Scientist: The target is the acyl-coenzyme A thioesterase THEM4.

Target sequence: MSTENKKIAIQDTYGERFQYCWGCGPKNLTGLHLHSYPSEDGDTCVCQFVPDKQYTGGVPNNLYGGMIAMAFDCHGTASAAWFAHNNKGLTLTEDTVIGRFITGRIEIDFKKPVPMNEVVTVTSKAEEIGERKIIVSMEMEVDGIVRAKAKLIAVGVKDDM

Starting minibinder: QYSEAEIERLFQSMLKAHKFDKARAEAVRAKKAGASKAAIKALLKALLGEDYEDYDVDYDDLTEYPINENLTEEELYAQLMDILQ

Folding the sequences together gives this model.
């Protein structure tokens, strides 16, 4: 039973200067603390969360589009870091300081409303893995129904940073 | 903070999502094997029964995102509790 095994979220392996994102930073006390996890085979990553009703868009109970974008951004850049790390044959351990990627470009297709107070699942896969650039495709589901899709071009942070 | 009723509702939502995700995996496999759009619709209706009417899928944009199709209800509940932490 995996309930006693603590998974390592990709965001928990970020270097100290990257831990304060409002969306996913583990040290931002007022943030959402989104966690992204690689799949067992390492070919996808998953983030799941339940958005509170305060984050409504203009239509009550529909999640604010900016929160949808933030979830894709946070999960997408974490996923890029993982895909680069895994491509080098490395695993996540409690001692890992993962190489950081940041968003160069994000494209989002808003297909259907994302309801609030439901489990939102964002899943990613790599479309391209380069040395400095990774292209990540993602979909956002509620109740197994695809609500939004995104493509993120992630750019690696230089080693001297 | 989540009440017992809220947790139960979210758990039922996760069960439904898992059922839909498994059906989608079958549909993707059928599509790769050359099944027609009509055959895929018939397959989904058979797998989902009355839940089929709630399943809103884009048949032209079926993409594969691997899932653990063997998760038990107990494991899904544990997953939910991890999400709600």
């Amino acid at each position: 039973m995996s309930t006693e095994n603590k998974k390592i979220a990709i965001q928990d392996t970020y270097g100290e200067r990257f831990q304060y994102c409002w969306g996913c930073g583990p040290k931002n006390l007022t943030g959402l603390h989104l966690h992204s996890y690689p799949s067992e085979d390492g070919d996808t990553c998953v983030c799941q969360f339940v958005p509170d009703k305060q984050y409504t868009g203009g239509v009550p109970n529909n999640l604010y589009g900016g929160m949808i974008a933030m979830a894709f951004d946070c999960h997408g850049t974490a996923s890029a870091a993982w895909f680069a790390h895994n491509n080098k044959g490395l695993t996540l351990t409690e001692d890992t300081v993962i190489g950081r990627f940041i968003t160069g470009r994000i494209e989002i297709d808003f297909k259907k409303p994302v309801p609030m107070n439901e489990v939102v699942t964002v899943t990613s896969k790599a479309e391209e893995i380069g040395e400095r650039k990774i292209i990540v495709s993602m979909e956002m589901e509620v109740d197994g129904i695809v609500r939004a899709k995104a493509k993120l071009i992630a750019v690696g942070v230089k080693d001297d940073m | 903070q989540y009440s017992e009723a809220e947790i139960e509702r979210l758990f039922q939502s996760m069960l439904k999502a898992h059922k839909f995700d498994k059906a989608r995996a079958e549909a993707v496999r059928a599509k790769k094997a050359g099944a027609s759009k009509a055959a895929i619709k018939a397959l989904l209706k058979a797998l989902l029964g009355e839940d089929y009417e709630d399943y809103d899928v884009d048949y032209d944009d079926l993409t594969e995102y691997p899932i653990n199709e063997n998760l038990t209800e107990e494991e899904l509940y544990a997953q939910l509790m991890d999400i709600l932490q």

All structures and binding outcomes here are computed predictions, not measurements.

What happens on changing Glu75 to His, in the binder's fourth helix?

Colleague: The design comes out about level in the prediction, so the starting sequence remains the baseline. Neither side chain makes lasting contact with the target, which probably explains why losing the charge matters so little. Elsewhere, binder Tyr65 settles against target Ser137.

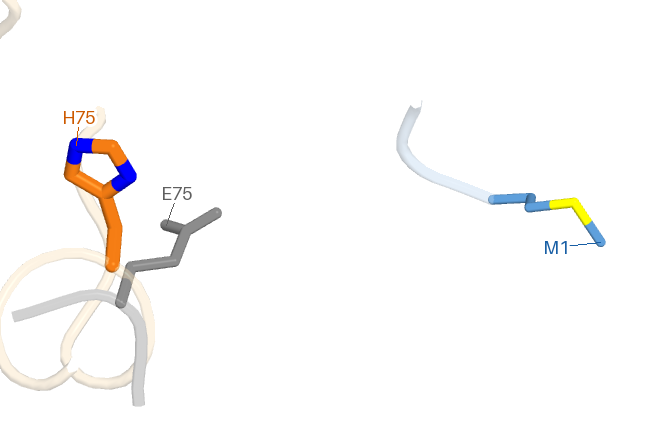
Glu75 to His with target Met1, showing the old side chain in gray, the new one in orange and the target in blue. Only one of the repeated predictions is pictured each time, with dashes for its possible hydrogen bonds; the discussion ignores those that don't recur across predictions.

Scientist: What about Asp56 to Met with Asp61 to Ile, both binder loop positions?

Colleague: That is a far poorer predicted binder. Asp56 lies against target Lys112 and Ile145 and forms a salt bridge with that lysine, while Asp61 pairs with target Lys149. Hydrophobic replacements cannot supply this charge pairing, a plausible cause of the loss. The variant cannot be placed reliably on the target, so its contacts are unknown.

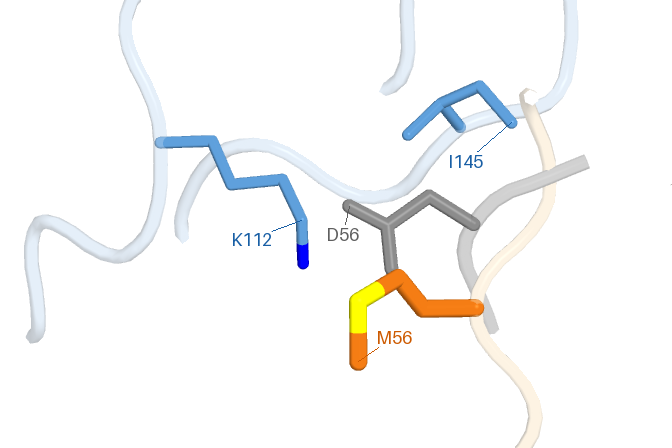
Asp56 to Met, with target Lys112 and Ile145.

Scientist: And Tyr55 to Phe, in the same loop?

Colleague: It falls far behind in the prediction. Tyr55 rests against target Ile145, but with Phe there is no trustworthy arrangement of the complex. Only a hydroxyl is removed, so that group seems important, although the contact with Ile145 does not explain why.

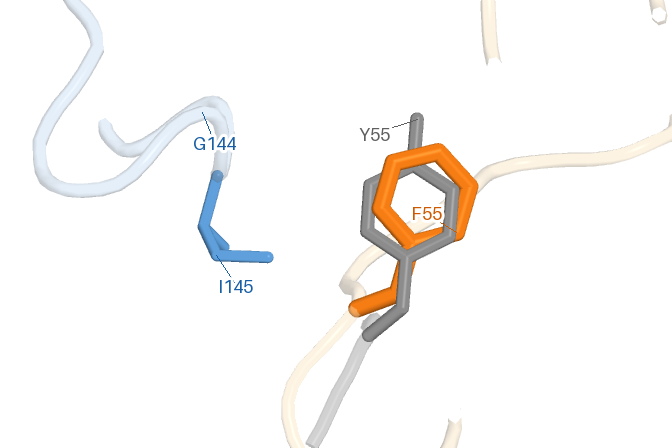
Tyr55 to Phe, with target Gly144 and Ile145.

Scientist: How does Leu84 to Ile fare, in the binder's fourth helix?

Colleague: Predicted binding is essentially unchanged, and the baseline stays. Leu84 sits against target Val50, whereas Ile, branching closer to the backbone, only grazes it. A snug fit here appears dispensable.

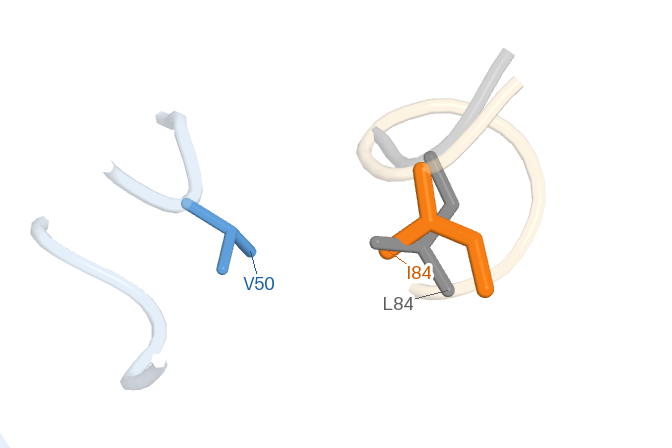
Leu84 to Ile, with target Val50.

Scientist: And next door, Ile83 to Gln?

Colleague: This one is a much poorer predicted binder. Ile83 nestles against Gln48 and Phe49 on a target strand, and the Gln variant has no dependable docked position. I infer that this patch prefers a hydrophobic partner, since burying an amide is costly unless it finds hydrogen bonds.

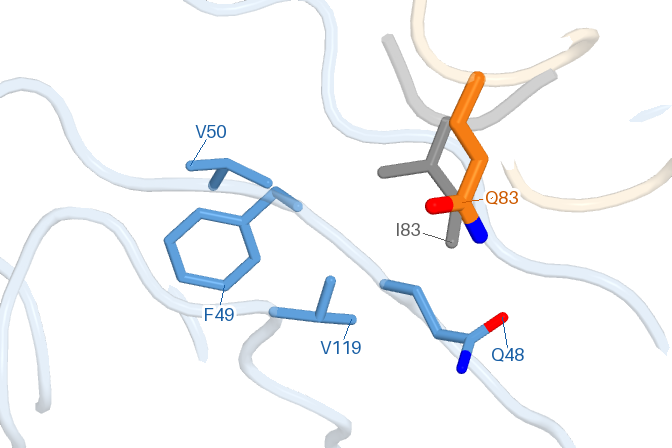
Ile83 to Gln, with target Gln48, Phe49, Val50 and Val119.

Scientist: What does Tyr65 to Phe do in the binder's loop?

Colleague: It comes out ahead in the prediction and becomes the baseline. Tyr65 lies across target Thr123, Ser124, Lys125 and Glu139 and hydrogen bonds to Ser137. Phe gives up that bond but keeps the other contacts and also presses against target Ser137 and Met138. Without the hydroxyl, the ring may seat more fully on this patch.

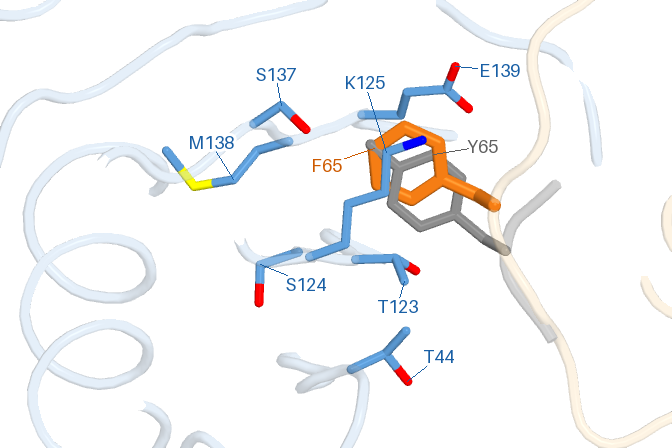
Tyr65 to Phe, with target Thr123, Ser124, Lys125, Ser137, Met138 and Glu139.

Scientist: From there, what about Asp56 to Thr and Glu64 to Tyr in that loop?

Colleague: The pair lands far behind in the prediction. Thr56 only brushes target Lys112, losing the salt bridge and the contact with target Ile145. The backbone of Glu64 hydrogen bonds to target Lys125, while Tyr64 has no stable partner. Either loss could be responsible.

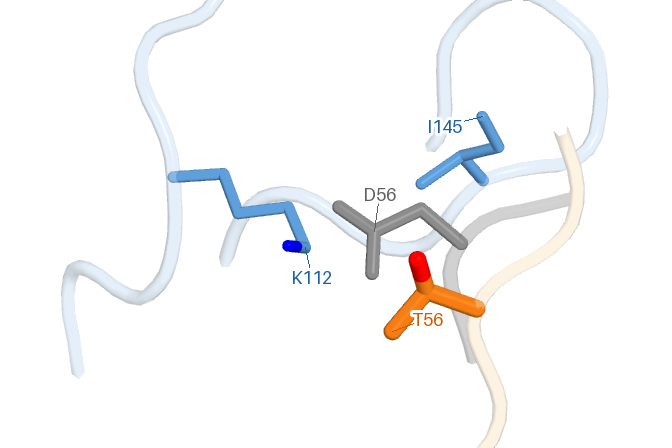
Asp56 to Thr, with target Lys112 and Ile145.

Scientist: Suppose the changes are Arg9 to Asn, in the binder's first helix, and Asp61 to Gln?

Colleague: The result is a far poorer predicted binder, with no reliable placement. In the baseline, Arg9 hydrogen bonds to the backbone of target Asn117 and pairs with Glu118, and Asp61 bridges target Lys111 and Lys149. Neutral amides cannot form salt bridges, and Asn lacks the reach of Arg, so both changes are suspects.

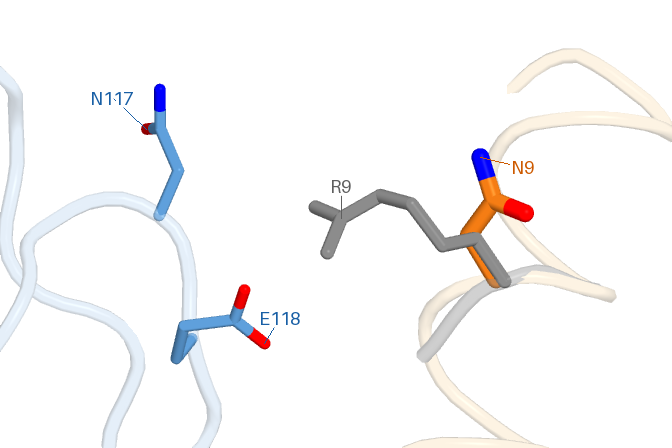
Arg9 to Asn, with target Asn117 and Glu118.

Scientist: How about Ala17 to Gln and Phe20 to Leu in the first helix, plus Glu64 to Ser?

Colleague: In the prediction, that comes out far behind. Ala17 touches target Asp143, Phe20 covers target Gly144, and Glu64 has its backbone bond to target Lys125. Gln might crowd a space suited to Ala, but the modelled complex is too uncertain to show this, and no change is isolated.

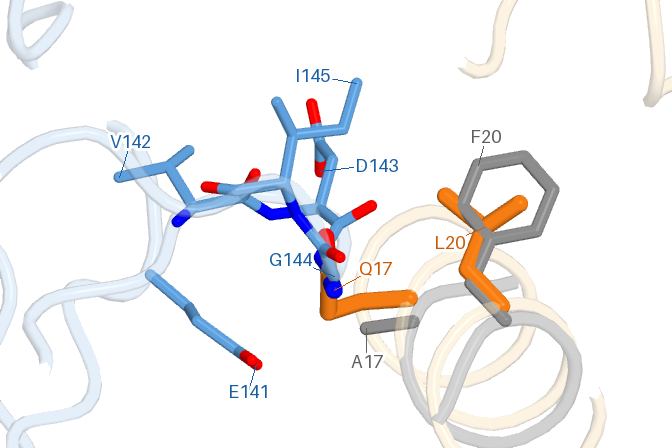
Phe20 to Leu and Ala17 to Gln, with target Glu141 through Ile145.

Scientist: And Arg9 to Ile, Glu64 to Tyr and Phe65 to Met together?

Colleague: They make a much poorer predicted binder, and it shifts on the target. Ile9 loses the links to target Asn117 and Glu118. Tyr64 takes over the patch Phe65 occupied, hydrogen bonding to target Ser137 and Met138, while Met65 is disengaged. Binder Glu6 gains a salt bridge to target Lys53, but binder Phe20, Asp56 and Pro66 leave target Gly144, Ile145 and Thr44, respectively. The new contacts apparently cannot make up for the old.

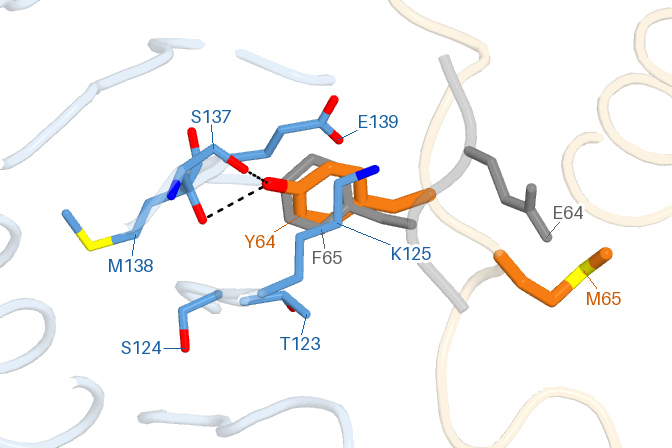
Glu64 to Tyr and Phe65 to Met, with target Thr123 through Lys125 and Ser137 through Glu139.

Scientist: What comes of Ser13 to Arg and Phe20 to Arg, both in the first helix?

Colleague: That design is a better predicted binder, and both changes join the baseline. Ser13 hydrogen bonds to target Asp143, whereas Arg13 forms salt bridges with target Glu118 and Asp143. Arg20 trades the ring's contact with target Gly144 for a hydrogen bond to the Asp143 backbone. Long, positive side chains seem to suit these acidic loops, though their separate contributions are unknown.

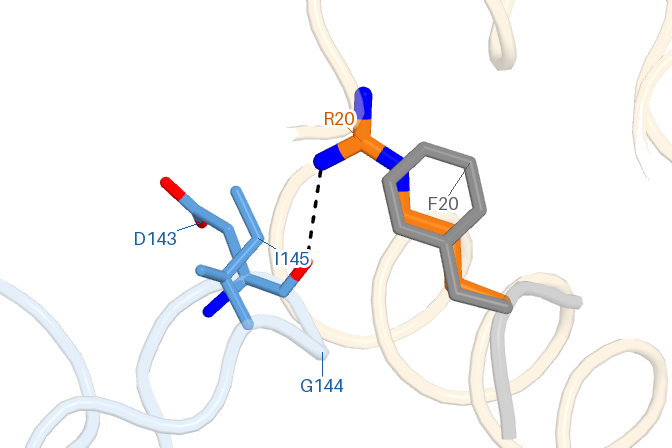
Phe20 to Arg, with target Asp143, Gly144 and Ile145.

Scientist: What if Leu10 to Ile accompanies Arg13 to Ser on that helix?

Colleague: It comes out behind in the prediction. Leu10 leans on target Glu118, while Ile only skims target Asn117 and Val119. Ser13 still reaches target Glu118 and Asp143, but through hydrogen bonds instead of salt bridges. Looser packing or lost charge pairing could explain it, despite new contacts from binder Ile83 and Leu84 to target Val119 and Val50.

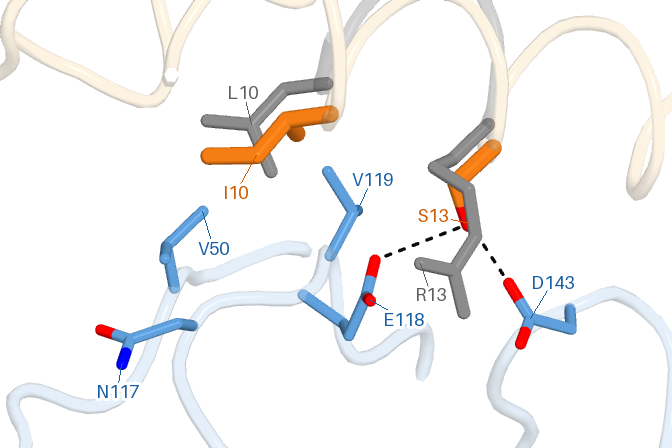
Arg13 to Ser and Leu10 to Ile, with target Asn117, Glu118, Val119 and Asp143.

Scientist: And Arg13 to Leu and Asp21 to Leu in the first helix, with Leu80 to Lys in the fourth?

Colleague: This is a far poorer predicted binder. Leu13 hardly reaches target Glu118 and Asp143, and Lys80 loses a faint contact with target Val119. Binder Arg9 and Leu10 also lose their salt bridge and packing with Glu118. Leu21 replaces a negative charge near target Glu141 with packing against Glu141 and Gly144. That looks favorable, but disruption around Glu118 may outweigh it.

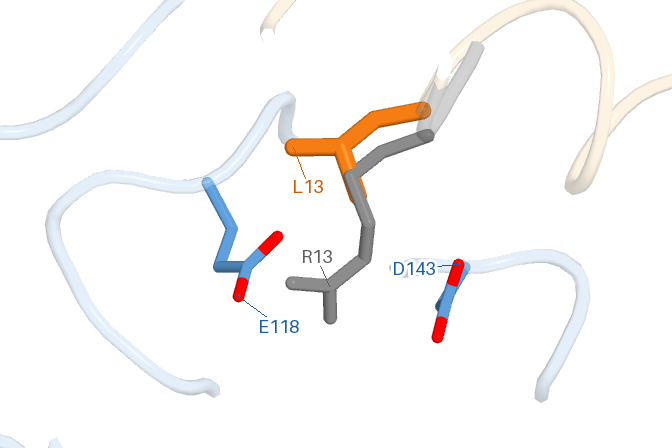
Arg13 to Leu, with target Glu118 and Asp143.

Scientist: What about Asp21 to Leu alongside Asp54 to Asn, in the third helix, and Phe65 to Tyr?

Colleague: The combination comes out ahead in the prediction and is the new baseline. Leu21 again lies against target Glu141 and Gly144, plausibly relieving charge repulsion. Asn54 drops a slight contact with target Ile145, while binder Tyr55 gains packing and a hydrogen bond with the backbone of target Gly144. Tyr65 keeps target Thr123 and Glu139 but exchanges the rest of the Phe patch for Glu141 and Val146.

Binder Arg24 loses its salt bridges to target Glu139 and Glu141, and binder Glu64 its bond to target Lys125, so these appear dispensable here. No single change can take the credit, and the preferred ring at position 65 may depend on its surroundings.

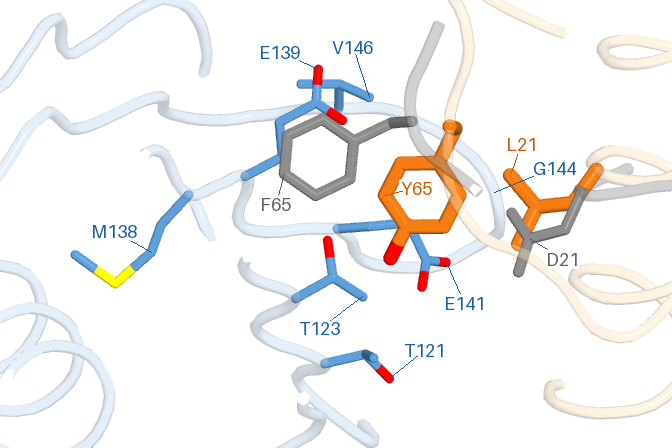
Phe65 to Tyr and Asp21 to Leu, with target Thr123, Glu139, Glu141, Gly144 and Val146.

Scientist: How does Arg9 to His do on its own?

Colleague: It gives a poorer predicted binder. His hydrogen bonds to target Glu118, but the salt bridge and the bond to the backbone of target Asn117 are gone. Since His is shorter and mostly neutral, this suggests that the reach and charge of Arg matter.

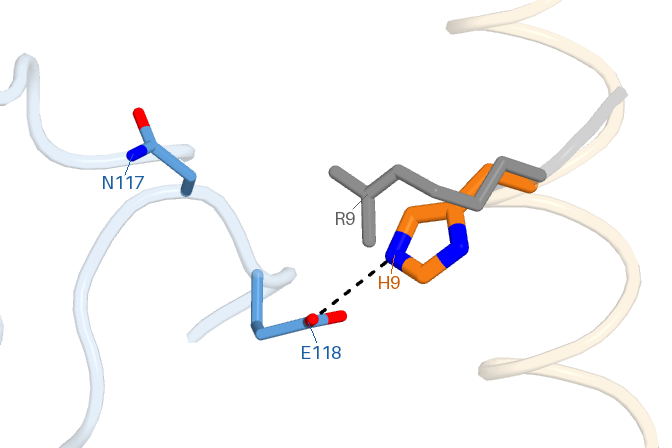
Arg9 to His, with target Asn117 and Glu118.

Scientist: And Ala5 to Glu, earlier in that helix?

Colleague: The prediction is roughly a tie, so Ala5 stays. Neither residue engages the target consistently, which may be why the charge is tolerated. Binder Arg13 gains packing against target Glu118, without evident benefit.

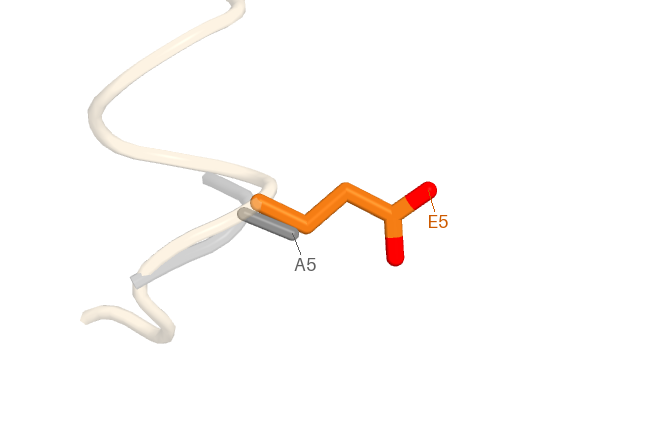
Ala5 to Glu, with no target residue near enough to draw.

Scientist: What happens with Arg13 to Ile, Leu21 to Ile and, in the loop, Pro66 to Arg?

Colleague: They put the design far behind in the prediction. Ile13 touches target Asp143 but cannot form salt bridges. Ile21 leaves target Gly144 and scarcely meets Glu141. Arg66 swaps contact with target Thr44 and Thr123 for a salt bridge to Asp43. Binder Arg20 and Arg24 gain salt bridges too, but Tyr55 and Tyr65 lose packing with target Gly144 and Val146. Charge pairs elsewhere seem unable to replace the lost fit.

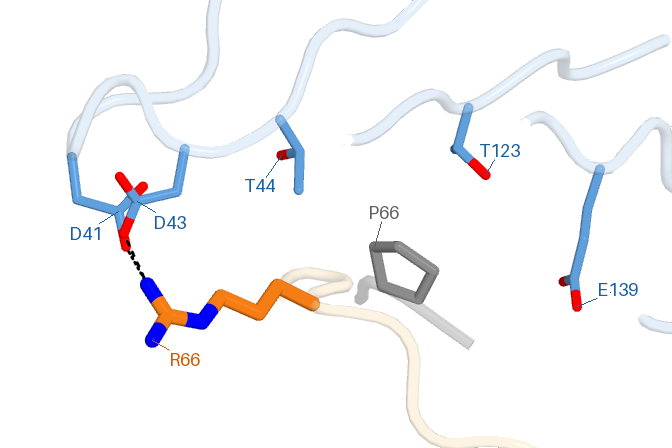
Pro66 to Arg, with target Asp43, Thr44 and Thr123.

Scientist: And Arg9 to Tyr with Leu10 to Ser?

Colleague: That is a much poorer predicted binder. Tyr9 rests against target Glu118 and hydrogen bonds to it, but lacks the salt bridge and the link to target Asn117. The small, polar Ser10 loses the contact Leu makes with Glu118. Both changes probably loosen the hold on this target loop.

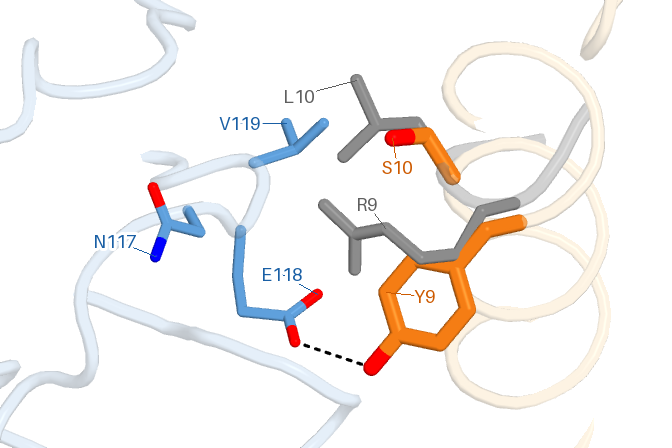
Arg9 to Tyr and Leu10 to Ser, with target Asn117, Glu118 and Val119.

Scientist: Which design is best overall?

Colleague: The one carrying Ser13 to Arg, Phe20 to Arg, Asp21 to Leu and Asp54 to Asn, with position 65 back at Tyr. It is a far better predicted binder than the start, and its interface is modelled with confidence.

Final sequence: QYSEAEIERLFQRMLKAHKRLKARAEAVRAKKAGASKAAIKALLKALLGEDYENYDVDYDDLTEYPINENLTEEELYAQLMDILQ

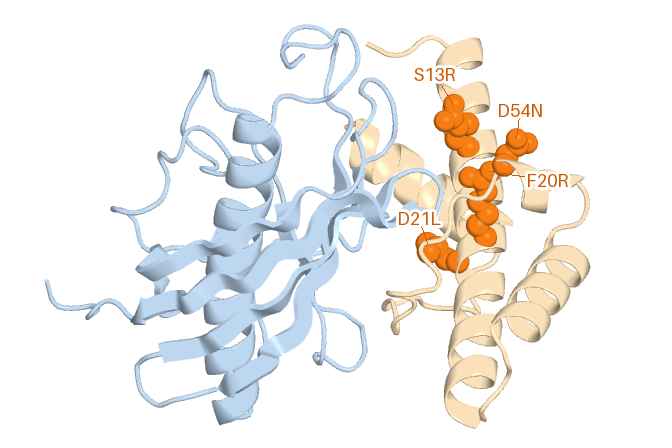
The whole final complex, with the target pale blue, the binder pale orange and side chains that differ from the start as orange spheres.

Scientist: So what does this target want from a binder?

Colleague: The predictions favor a first helix presenting Arg at positions 9, 13 and 20 to the target's acidic loops around Glu118 and Asp143. Nonpolar binder residues Leu10, Met14, Ala17 and Leu21 accompany them, meeting target Glu118, Val119, Asp143 and Glu141, respectively.

In the binder's loop they favor negative charge, with Asp56 facing target Lys112 and Asp61 facing target Lys111 and Lys149. They also favor Tyr55, hydroxyl included, by target Gly144 and Ile145, an aromatic ring at 65 over target Thr123 and Glu139, and Pro66 by target Thr44. In the fourth helix, hydrophobic Ile83 suits target Gln48 and Phe49.

The clearest changes to avoid are Tyr55 to Phe, Ile83 to Gln and Arg9 to His, each a predicted loss on its own. Removing the charge at binder positions 13, 56 or 61 also looks unfavorable, though that evidence comes only from combined changes. Positions 5, 75 and 84 tolerate the replacements tried, with little predicted effect.